# Fitting a minibinder to an SRPBCC domain

How does a row of β-strands hold on to a surface made mostly of helices? Helices keep their backbone hydrogen-bonding groups largely to themselves, so much of the work falls to side chains, which must cover greasy patches without stranding polar groups away from water. Our target, an SRPBCC domain-containing protein from Brevibacterium, poses this problem at a site of helices, neighboring loops and a little strand. The binder is a 66-residue minibinder.

Target sequence: MPLNSLQATNSLLRLEWTVAVPPTRTWGLLTEETYLKQWLGKLEQGTVSPEGSFDVDHGDGYKCSSSVLGFATGRTLRYTWKFPDEPTTEVSWELSPVSEGTKLKLDHSGLSDLIDSYRDGWPVHLTYLEAAALGTPLPSTMFWNLHSTFARLSPEK

Starting binder: MRKVKIRRIGEDEFEIEIEGVSNFQVITMLPFSEDIYVFIVRDLDSGKILQLVYYDDGTVEVEELQ

This is the structural model for those sequences.
Amino acid sequence: MPLNSLQATNSLLRLEWTVAVPPTRTWGLLTEETYLKQWLGKLEQGTVSPEGSFDVDHGDGYKCSSSVLGFATGRTLRYTWKFPDEPTTEVSWELSPVSEGTKLKLDHSGLSDLIDSYRDGWPVHLTYLEAAALGTPLPSTMFWNLHSTFARLSPEK
Amino acid sequence: MRKVKIRRIGEDEFEIEIEGVSNFQVITMLPFSEDIYVFIVRDLDSGKILQLVYYDDGTVEVEELQ
Repeated sequence: MPLNSLQATNSLLRLEWTVAVPPTRTWGLLTEETYLKQWLGKLEQGTVSPEGSFDVDHGDGYKCSSSVLGFATGRTLRYTWKFPDEPTTEVSWELSPVSEGTKLKLDHSGLSDLIDSYRDGWPVHLTYLEAAALGTPLPSTMFWNLHSTFARLSPEK
Repeated sequence: MRKVKIRRIGEDEFEIEIEGVSNFQVITMLPFSEDIYVFIVRDLDSGKILQLVYYDDGTVEVEELQ
């Protein structure tokens, strides 16, 4: 079961996902340009590296800027998350091996009134990540269709 | 419109039949509640992607995404 849990509070989104590949492969999906463009966006500047910074273009020049706050290869990755019209927030990934592949934990903190938007967006991104993990990436053109469906079906608060 | 039948045969176990598609891959299955599941499916012959929304009353919403 890919999506194991999703919890949204006033400011913190916590999501658990089972990815069908080992932690070494899952780490590559989170950090390497060739995979990032299949599920998150195009790495425009910098690298996902210790004490580094990077920009990811989510489309049409709408870029998220990040500074790496924590980096333990194959286990944990933390970075800031800053779009132009949003406050700076923090994304934290934790990987652990399970028999089906990788248990991937996402914490997105500091969201305040953005939490509903990210509650619906992260599961779409992780659906794309799962497809990339399987070697069959999904077309970028279907992102908003999935987002609309997930938003409609999301449980009410 | 393409007809899809989904039968729940266990807690997280389903039989899926898609009209005109004999060879497909379930990319992911997402539970939105105990009664609602979304399946993302690739038709392996055409390459088309289908979004299926299953409700425990047996209804299935079908959308062809690509």

Every structure and binding verdict here comes from computation, and none from measurement. Each mutant is compared with the parent, meaning the best design so far. Mutations are always in the binder.

## Strand 3 and the target's helix and N-terminus

Problem: Binder I27, in strand 3, rests against target A131. What is your best estimate: does I27->V strengthen, weaken or preserve binding?

Solution: Preserves it, by this estimate. Valine still reaches A131, so isoleucine's extra carbon seems dispensable here. The parent stays.

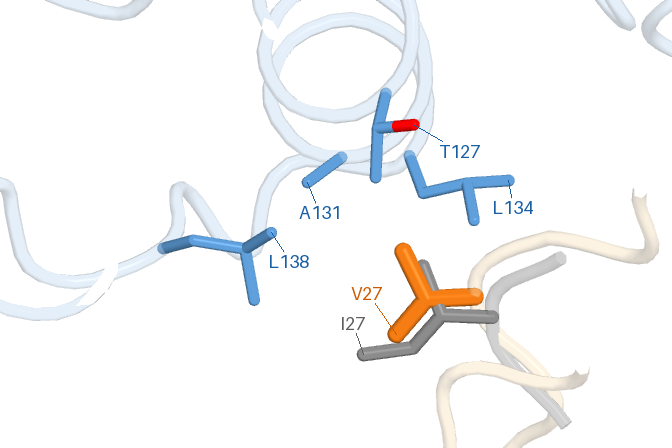
I27->V near target T127, A131, L134 and L138, with the old side chain gray, the new one orange and target residues blue. Only one of the repeated predictions is pictured each time, with dashes for its possible hydrogen bonds; the text counts only contacts that most of the models share.

Problem: Further along the strand, binder P31 touches target M1. Would P31->Y be worth keeping for binding purposes?

Solution: Not especially; predicted binding barely changes. Tyrosine finds no lasting partner on the target, which suggests that proline's contact with M1 contributes little. We keep proline.

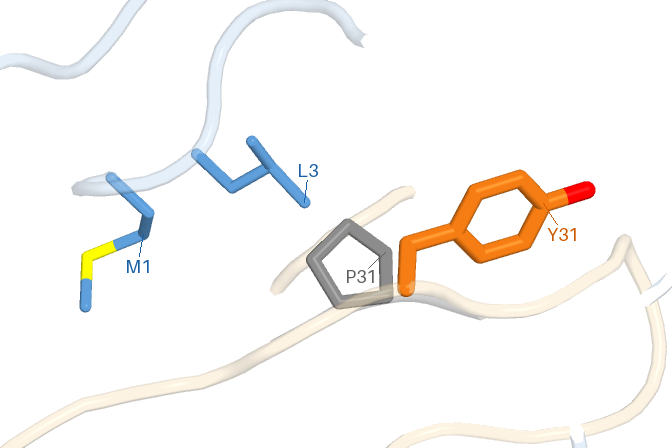
P31->Y beside target M1 and L3.

## Strand 5 and the binder's tail

Problem: Binder V53, in strand 5, leans on target L153. Does V53->I raise, lower or preserve binding?

Solution: The prediction is that it preserves it. Isoleucine keeps the L153 contact, as one branched hydrophobe replacing another might. Elsewhere, hydrogen bonds from binder R42 to target T136 and binder Y55 to target R152 drop out at no apparent net cost. The parent is unchanged.

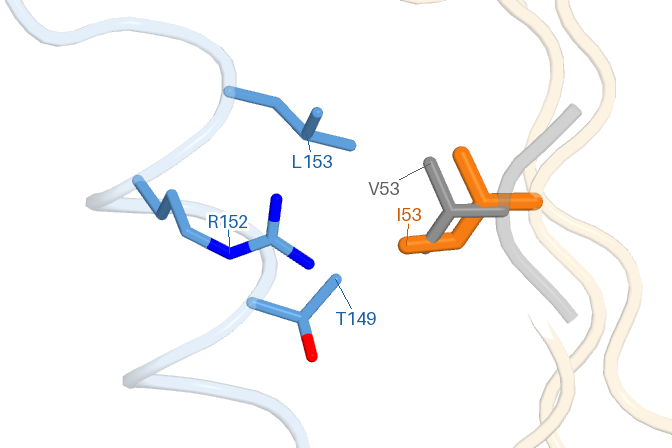
V53->I with target T149, R152 and L153.

Problem: Binder L65, in the C-terminal loop, lies against target M142, N145 and L146. If L65->N were made, would binding suffer?

Solution: No, it is expected to hold steady. Asparagine stays against M142 and hydrogen-bonds to N145, while binder Q51 picks up target L146. These gains may offset the lost hydrophobic surface. Leucine remains.

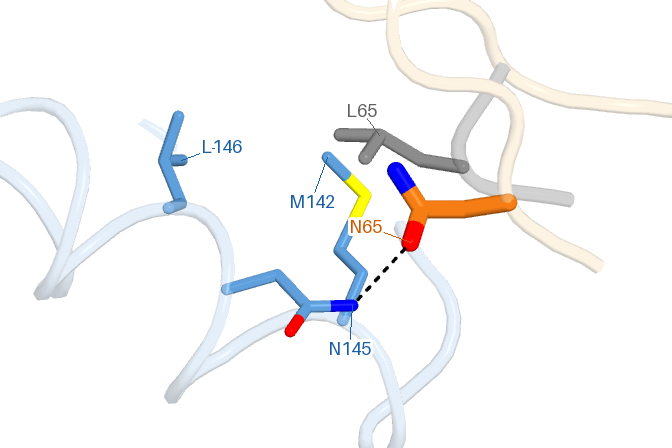
L65->N facing target M142, N145 and L146.

Problem: Binder I49, in strand 5, meets target L138 and M142. Would you estimate that I49->V strengthens, weakens or preserves binding?

Solution: Strengthens, by this estimate. Valine keeps both partners, although binder R42 loses a hydrogen bond to target T136. The shorter side chain may sit more comfortably, but the contacts alone do not explain the gain. This mutant becomes the parent.

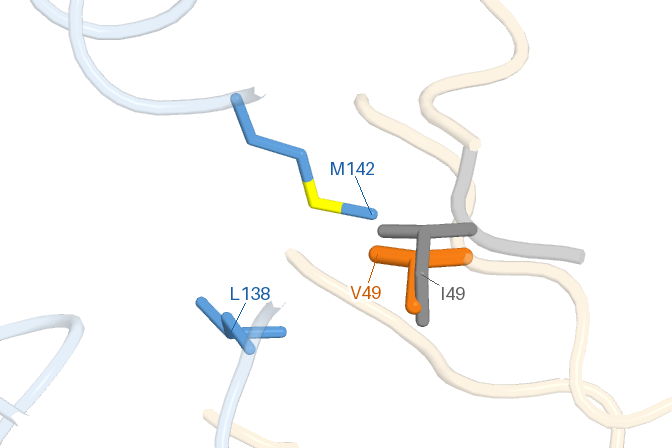
I49->V next to target L138 and M142.

## Around the target's T136 loop

Problem: Binder R42, in strand 4, rests on target T136 and hydrogen-bonds to the backbone of T136 and P137. If R42->E were adopted, would it be worth keeping?

Solution: No, predicted binding declines sharply. Glutamate makes no sustained contact with the target. Arginine can donate hydrogen bonds to backbone carbonyls, whereas a carboxylate cannot and is probably repelled by them. Arginine stays.

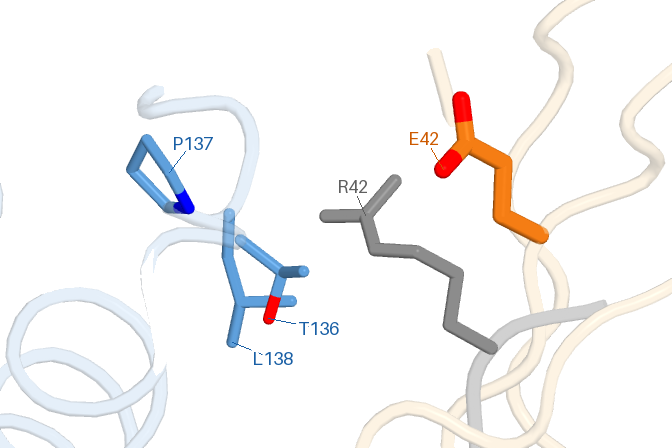
R42->E by target T136, P137 and L138.

Problem: Take the same arginine, with its hold on target T136 and P137. Does R42->F raise, lower or preserve binding?

Solution: Lowers it, in the model. Phenylalanine touches T136 but forms no hydrogen bonds. Binder Q25 and I27 gain contacts with target L134 and E130, respectively, and binder P31 leaves target M1. The ring plausibly replaces some of arginine's packing and none of its polar work, and it is not carried forward.

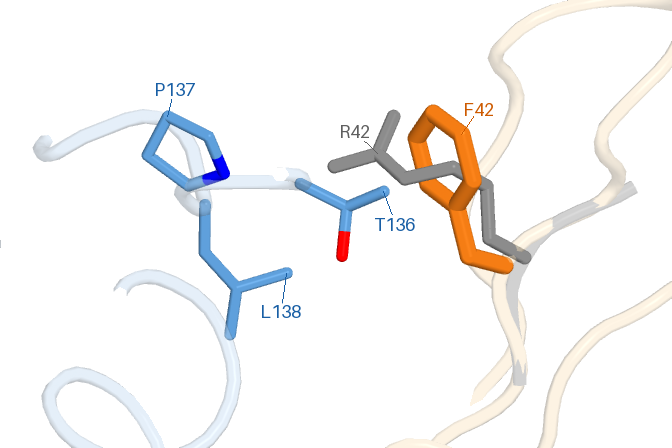
R42->F by target T136, P137 and L138.

## In and around the target's C-terminal helix

Problem: Binder L50, in strand 5, has no persistent contact with the target. Would binding suffer with L50->F?

Solution: No, predicted binding actually improves. Phenylalanine does not engage the target either, so contacts offer no explanation. Neighboring side chains on a strand point opposite ways, so it may help the binder's own packing behind V49 and Q51. The new parent carries I49->V/L50->F.

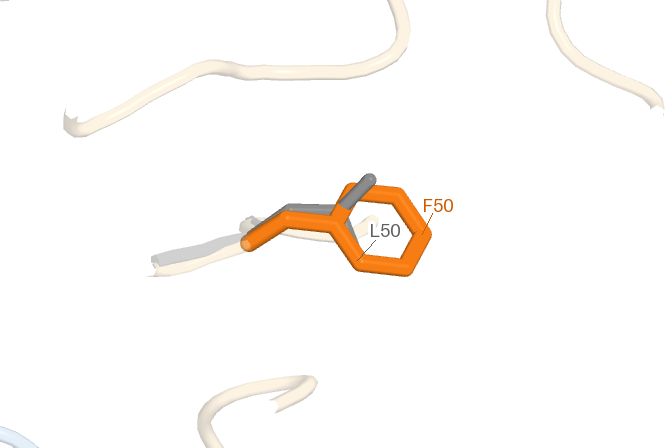
L50->F, with no target residue close enough to be drawn.

Problem: Binder F32, in strand 3, sits against target F150 and L153. By your estimate, does F32->M strengthen, weaken or preserve binding?

Solution: Weakens, by this estimate. Methionine reaches the same partners, and binder V38 gains contact with target F150. A flexible chain probably covers this patch less well than a flat, rigid ring. Phenylalanine is retained.

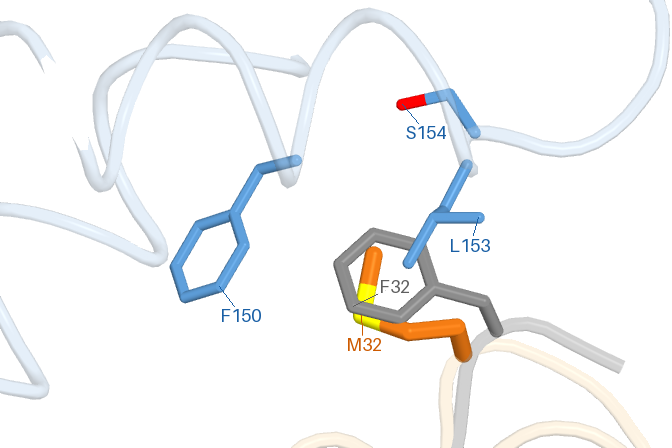
F32->M against target F150, L153 and S154.

Problem: Binder E63, in strand 6, hydrogen-bonds to target N145. Would E63->M be worth adopting for binding?

Solution: Not especially; computed binding hardly moves. Methionine lies against N145 without the hydrogen bond, suggesting that simple contact serves about as well. The parent stands.

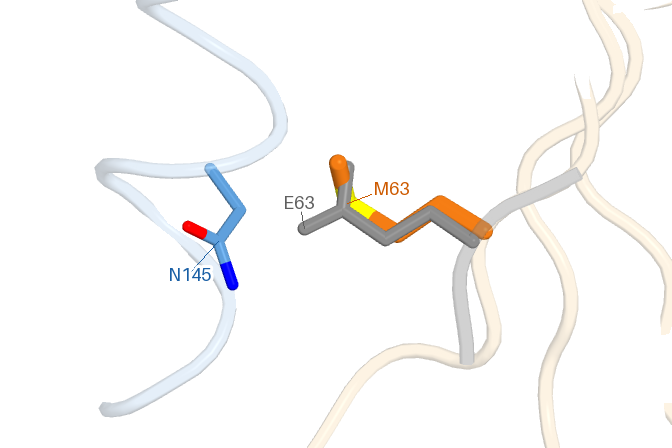
E63->M beside target N145.

Problem: Return to binder F32 and its partners, target F150 and L153. Does F32->S raise, lower or preserve binding?

Solution: It is predicted to lower it. Serine touches L153 and hydrogen-bonds to its backbone, but gives up F150, which binder V38 now contacts. The polar bond apparently cannot repay the loss of the ring, so F32 stays.

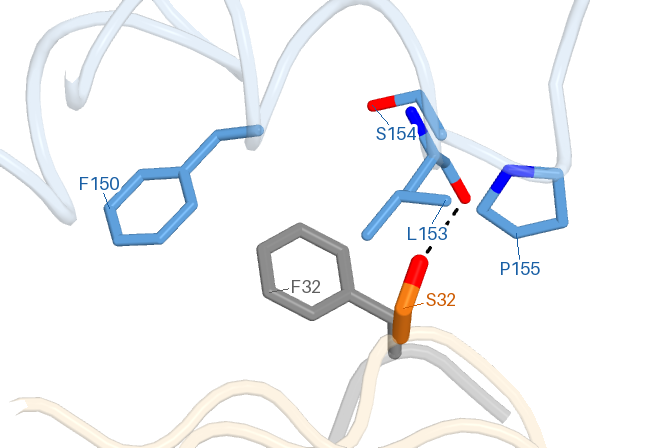
F32->S near target F150, L153, S154 and P155.

## Across the sheet, from strand 3 to the tail

Problem: Binder T28, in strand 3, contacts target T127. If we make T28->A, does binding suffer?

Solution: No, predicted binding improves greatly. Alanine meets target W17 instead, and the contacts around it rearrange. Binder Q25 gains target L134, binder I27 gains target E130, and binder M29 gains target P2, while binder D12, M29 and P31 all release target M1. Trimming threonine to a methyl group likely lets the strand settle more snugly. The parent is now T28->A/I49->V/L50->F.

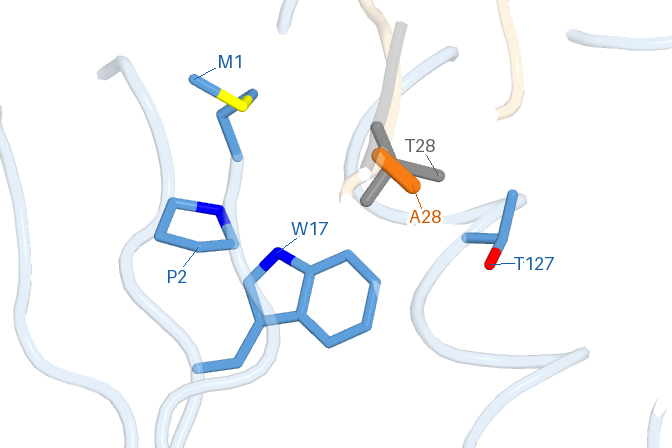
T28->A among target M1, P2, W17 and T127.

Problem: Binder Q51, in strand 5, touches target T149 and hydrogen-bonds to it. What is your estimate for Q51->N: stronger, weaker or preserved binding?

Solution: Preserved, by this estimate. Asparagine keeps a hydrogen bond to T149 and rests against target L146, so either amide seems able to do the job. We stay with glutamine.

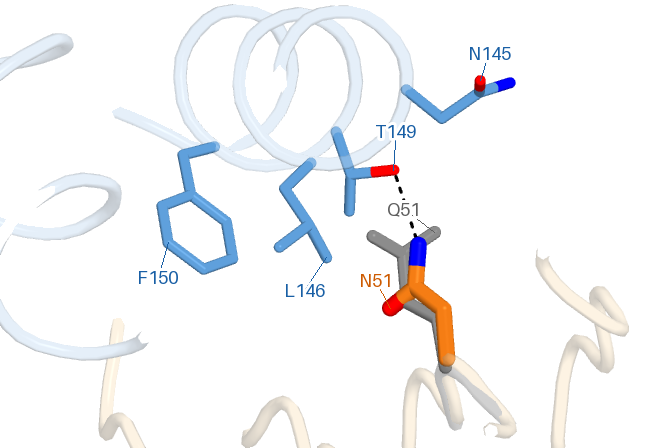
Q51->N with target N145, L146, T149 and F150.

Problem: In the current parent, binder L65 touches target M142 and L146. Would L65->N be worth keeping in this background?

Solution: No, modelled binding falls steeply. Asparagine again touches M142 and hydrogen-bonds to target N145, but distant contacts change. Binder Q25, A28 and M29 lose target L134, W17 and P2, respectively, and binder D12, M29 and P31 return to target M1.

Much of the rearrangement that came with T28->A is undone. Perhaps that arrangement depends on leucine anchoring the tail, which would explain why the starting design tolerates the same mutation. Leucine stays.

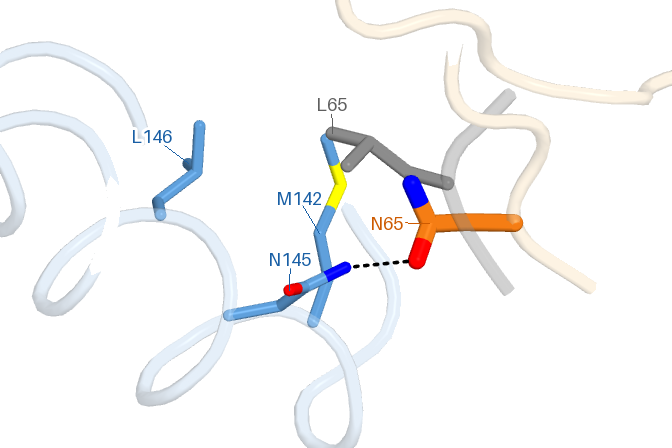
L65->N in the later parent, facing target M142, N145 and L146.

Problem: Binder V53 still contacts target L153. In this parent, does V53->I raise, lower or preserve binding?

Solution: Preserves it, according to the prediction. Isoleucine touches target T149 as well as L153, so there seems to be room for the extra carbon but little reward. Valine remains.

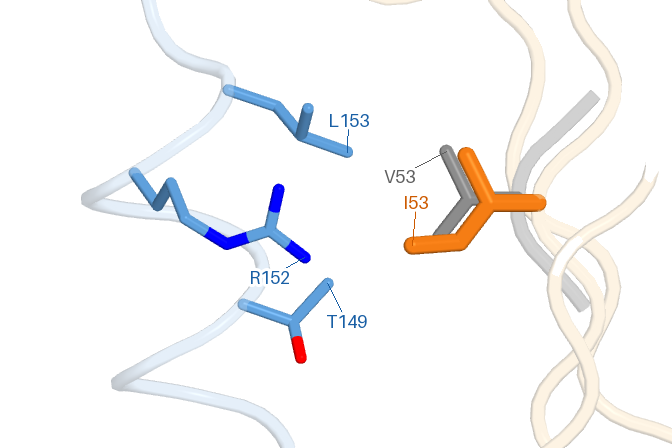
V53->I in the later parent, with target T149, R152 and L153.

## Where strands 3 and 4 meet the target

Problem: Binder F32 continues to cover target F150 and L153. If F32->W were made, would binding suffer?

Solution: Yes, it is predicted to suffer badly. Tryptophan keeps both partners, adds target P123 and hydrogen-bonds to the backbone of L153, yet binder Q25 loses target L134. The larger ring may push the strand out of place. Together with methionine and serine, this suggests a site suited to phenylalanine's size and shape, and we leave it alone.

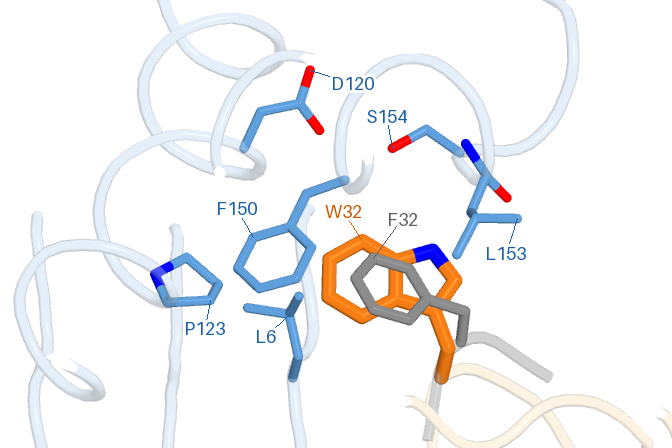
F32->W among target L6, D120, P123, F150, L153 and S154.

Problem: Binder A28 sits against target W17. Would you expect A28->Q to strengthen, weaken or preserve binding?

Solution: Weakens, by this estimate, and by a lot. Glutamine touches target P2, W17 and T127, but binder Q25, I27 and M29 lose target L134, E130 and P2, respectively. Binder D12 and P31 return to target M1, and binder R42 gains a hydrogen bond to the backbone of target P137. Like threonine, glutamine probably takes up too much room for the strand to settle. Alanine is kept.

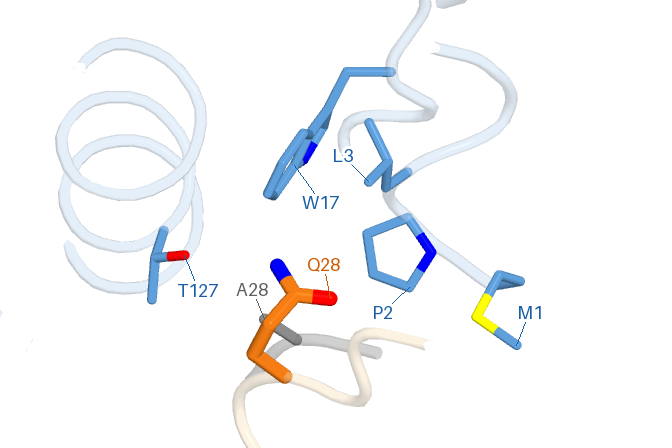
A28->Q among target M1, P2, L3, W17 and T127.

Problem: Binder R42 now lies against target T136 and hydrogen-bonds to its backbone. Would R42->D be worth keeping?

Solution: No, predicted binding drops heavily. Aspartate only grazes T136, and binder M29 loses both its contact with target P2 and a backbone-to-backbone hydrogen bond with target L3. As with glutamate, an acid seems a poor partner for this loop's carbonyls. The parent keeps arginine.

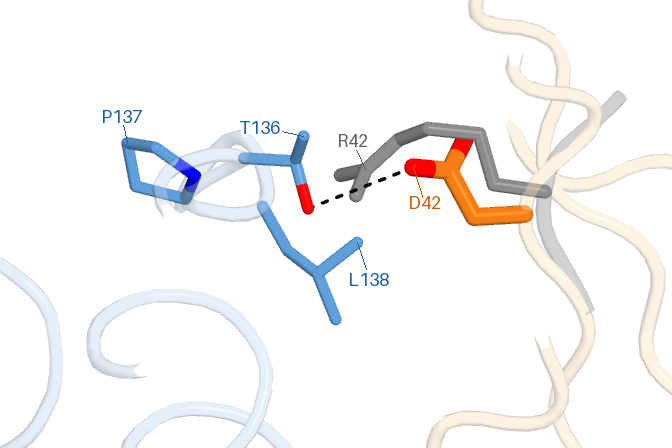
R42->D by target T136, P137 and L138.

Problem: Binder I27 now touches target E130 and A131. Does I27->M raise, lower or preserve binding?

Solution: Lowers it greatly, in the model. Methionine keeps A131 but leaves E130 and stretches toward target T136 and L138. Binder I40 gains target L138, and binder R42 bonds to the backbone of target P137, while binder Q25, A28 and M29 lose target L134, W17 and P2, respectively. Since valine is tolerated in the starting design, a compact, β-branched residue may be what seats this strand. Isoleucine stays.

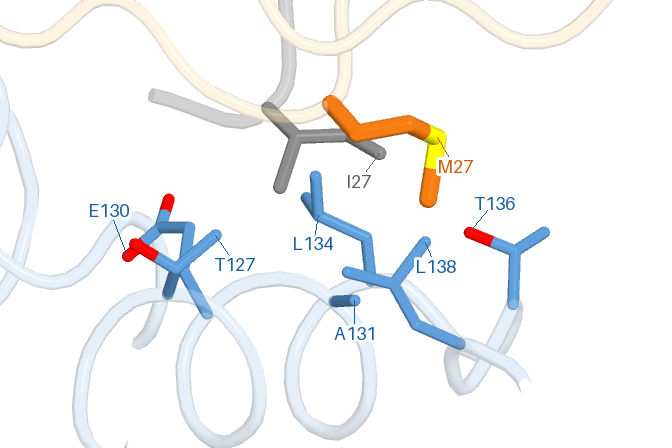
I27->M near target T127, E130, A131, L134, T136 and L138.

## What this target wants

The best design is T28->A/I49->V/L50->F. It is predicted to bind far better than the starting design, and its interface is modelled with confidence.

Final binder: MRKVKIRRIGEDEFEIEIEGVSNFQVIAMLPFSEDIYVFIVRDLDSGKVFQLVYYDDGTVEVEELQ

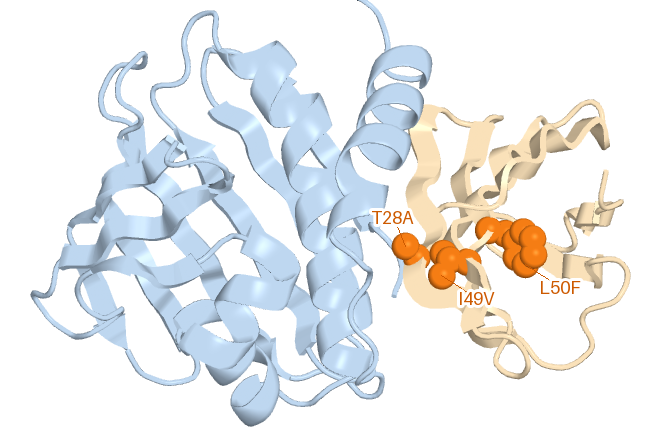
The final complex, with the target pale blue, the binder pale orange and the side chains that differ from the start shown as orange spheres.

The predictions favor a closely fitted, mostly hydrophobic sheet. On the binder, that means a tiny residue at 28 against target W17, a β-branched one at 27 against target A131, and phenylalanine at 32 over target F150 and L153. They also favor valine at 49 against target L138 and M142, phenylalanine at 50 away from the interface and, once A28 is present, leucine at 65 against target M142 and L146.

Among polar contacts, the predictions favor arginine at binder position 42, donating to the backbone of target T136. Either amide serves at 51 opposite target T149, and positions 31, 53 and 63 tolerate the substitutions tried. Binder L30, I36, V38 and I40 fill out the hydrophobic face, and binder E61 forms a salt bridge with target R152, though none of these is tested by mutation.

The predictions argue against acids at 42 most strongly of the replacements there, and against extra bulk at 28, methionine at 27, and either shrinking or enlarging F32. They also warn against judging a side chain by how much it touches: Q28, W32 and M27 each reach new target residues while the binder loses contacts elsewhere, and each is predicted to bind far worse.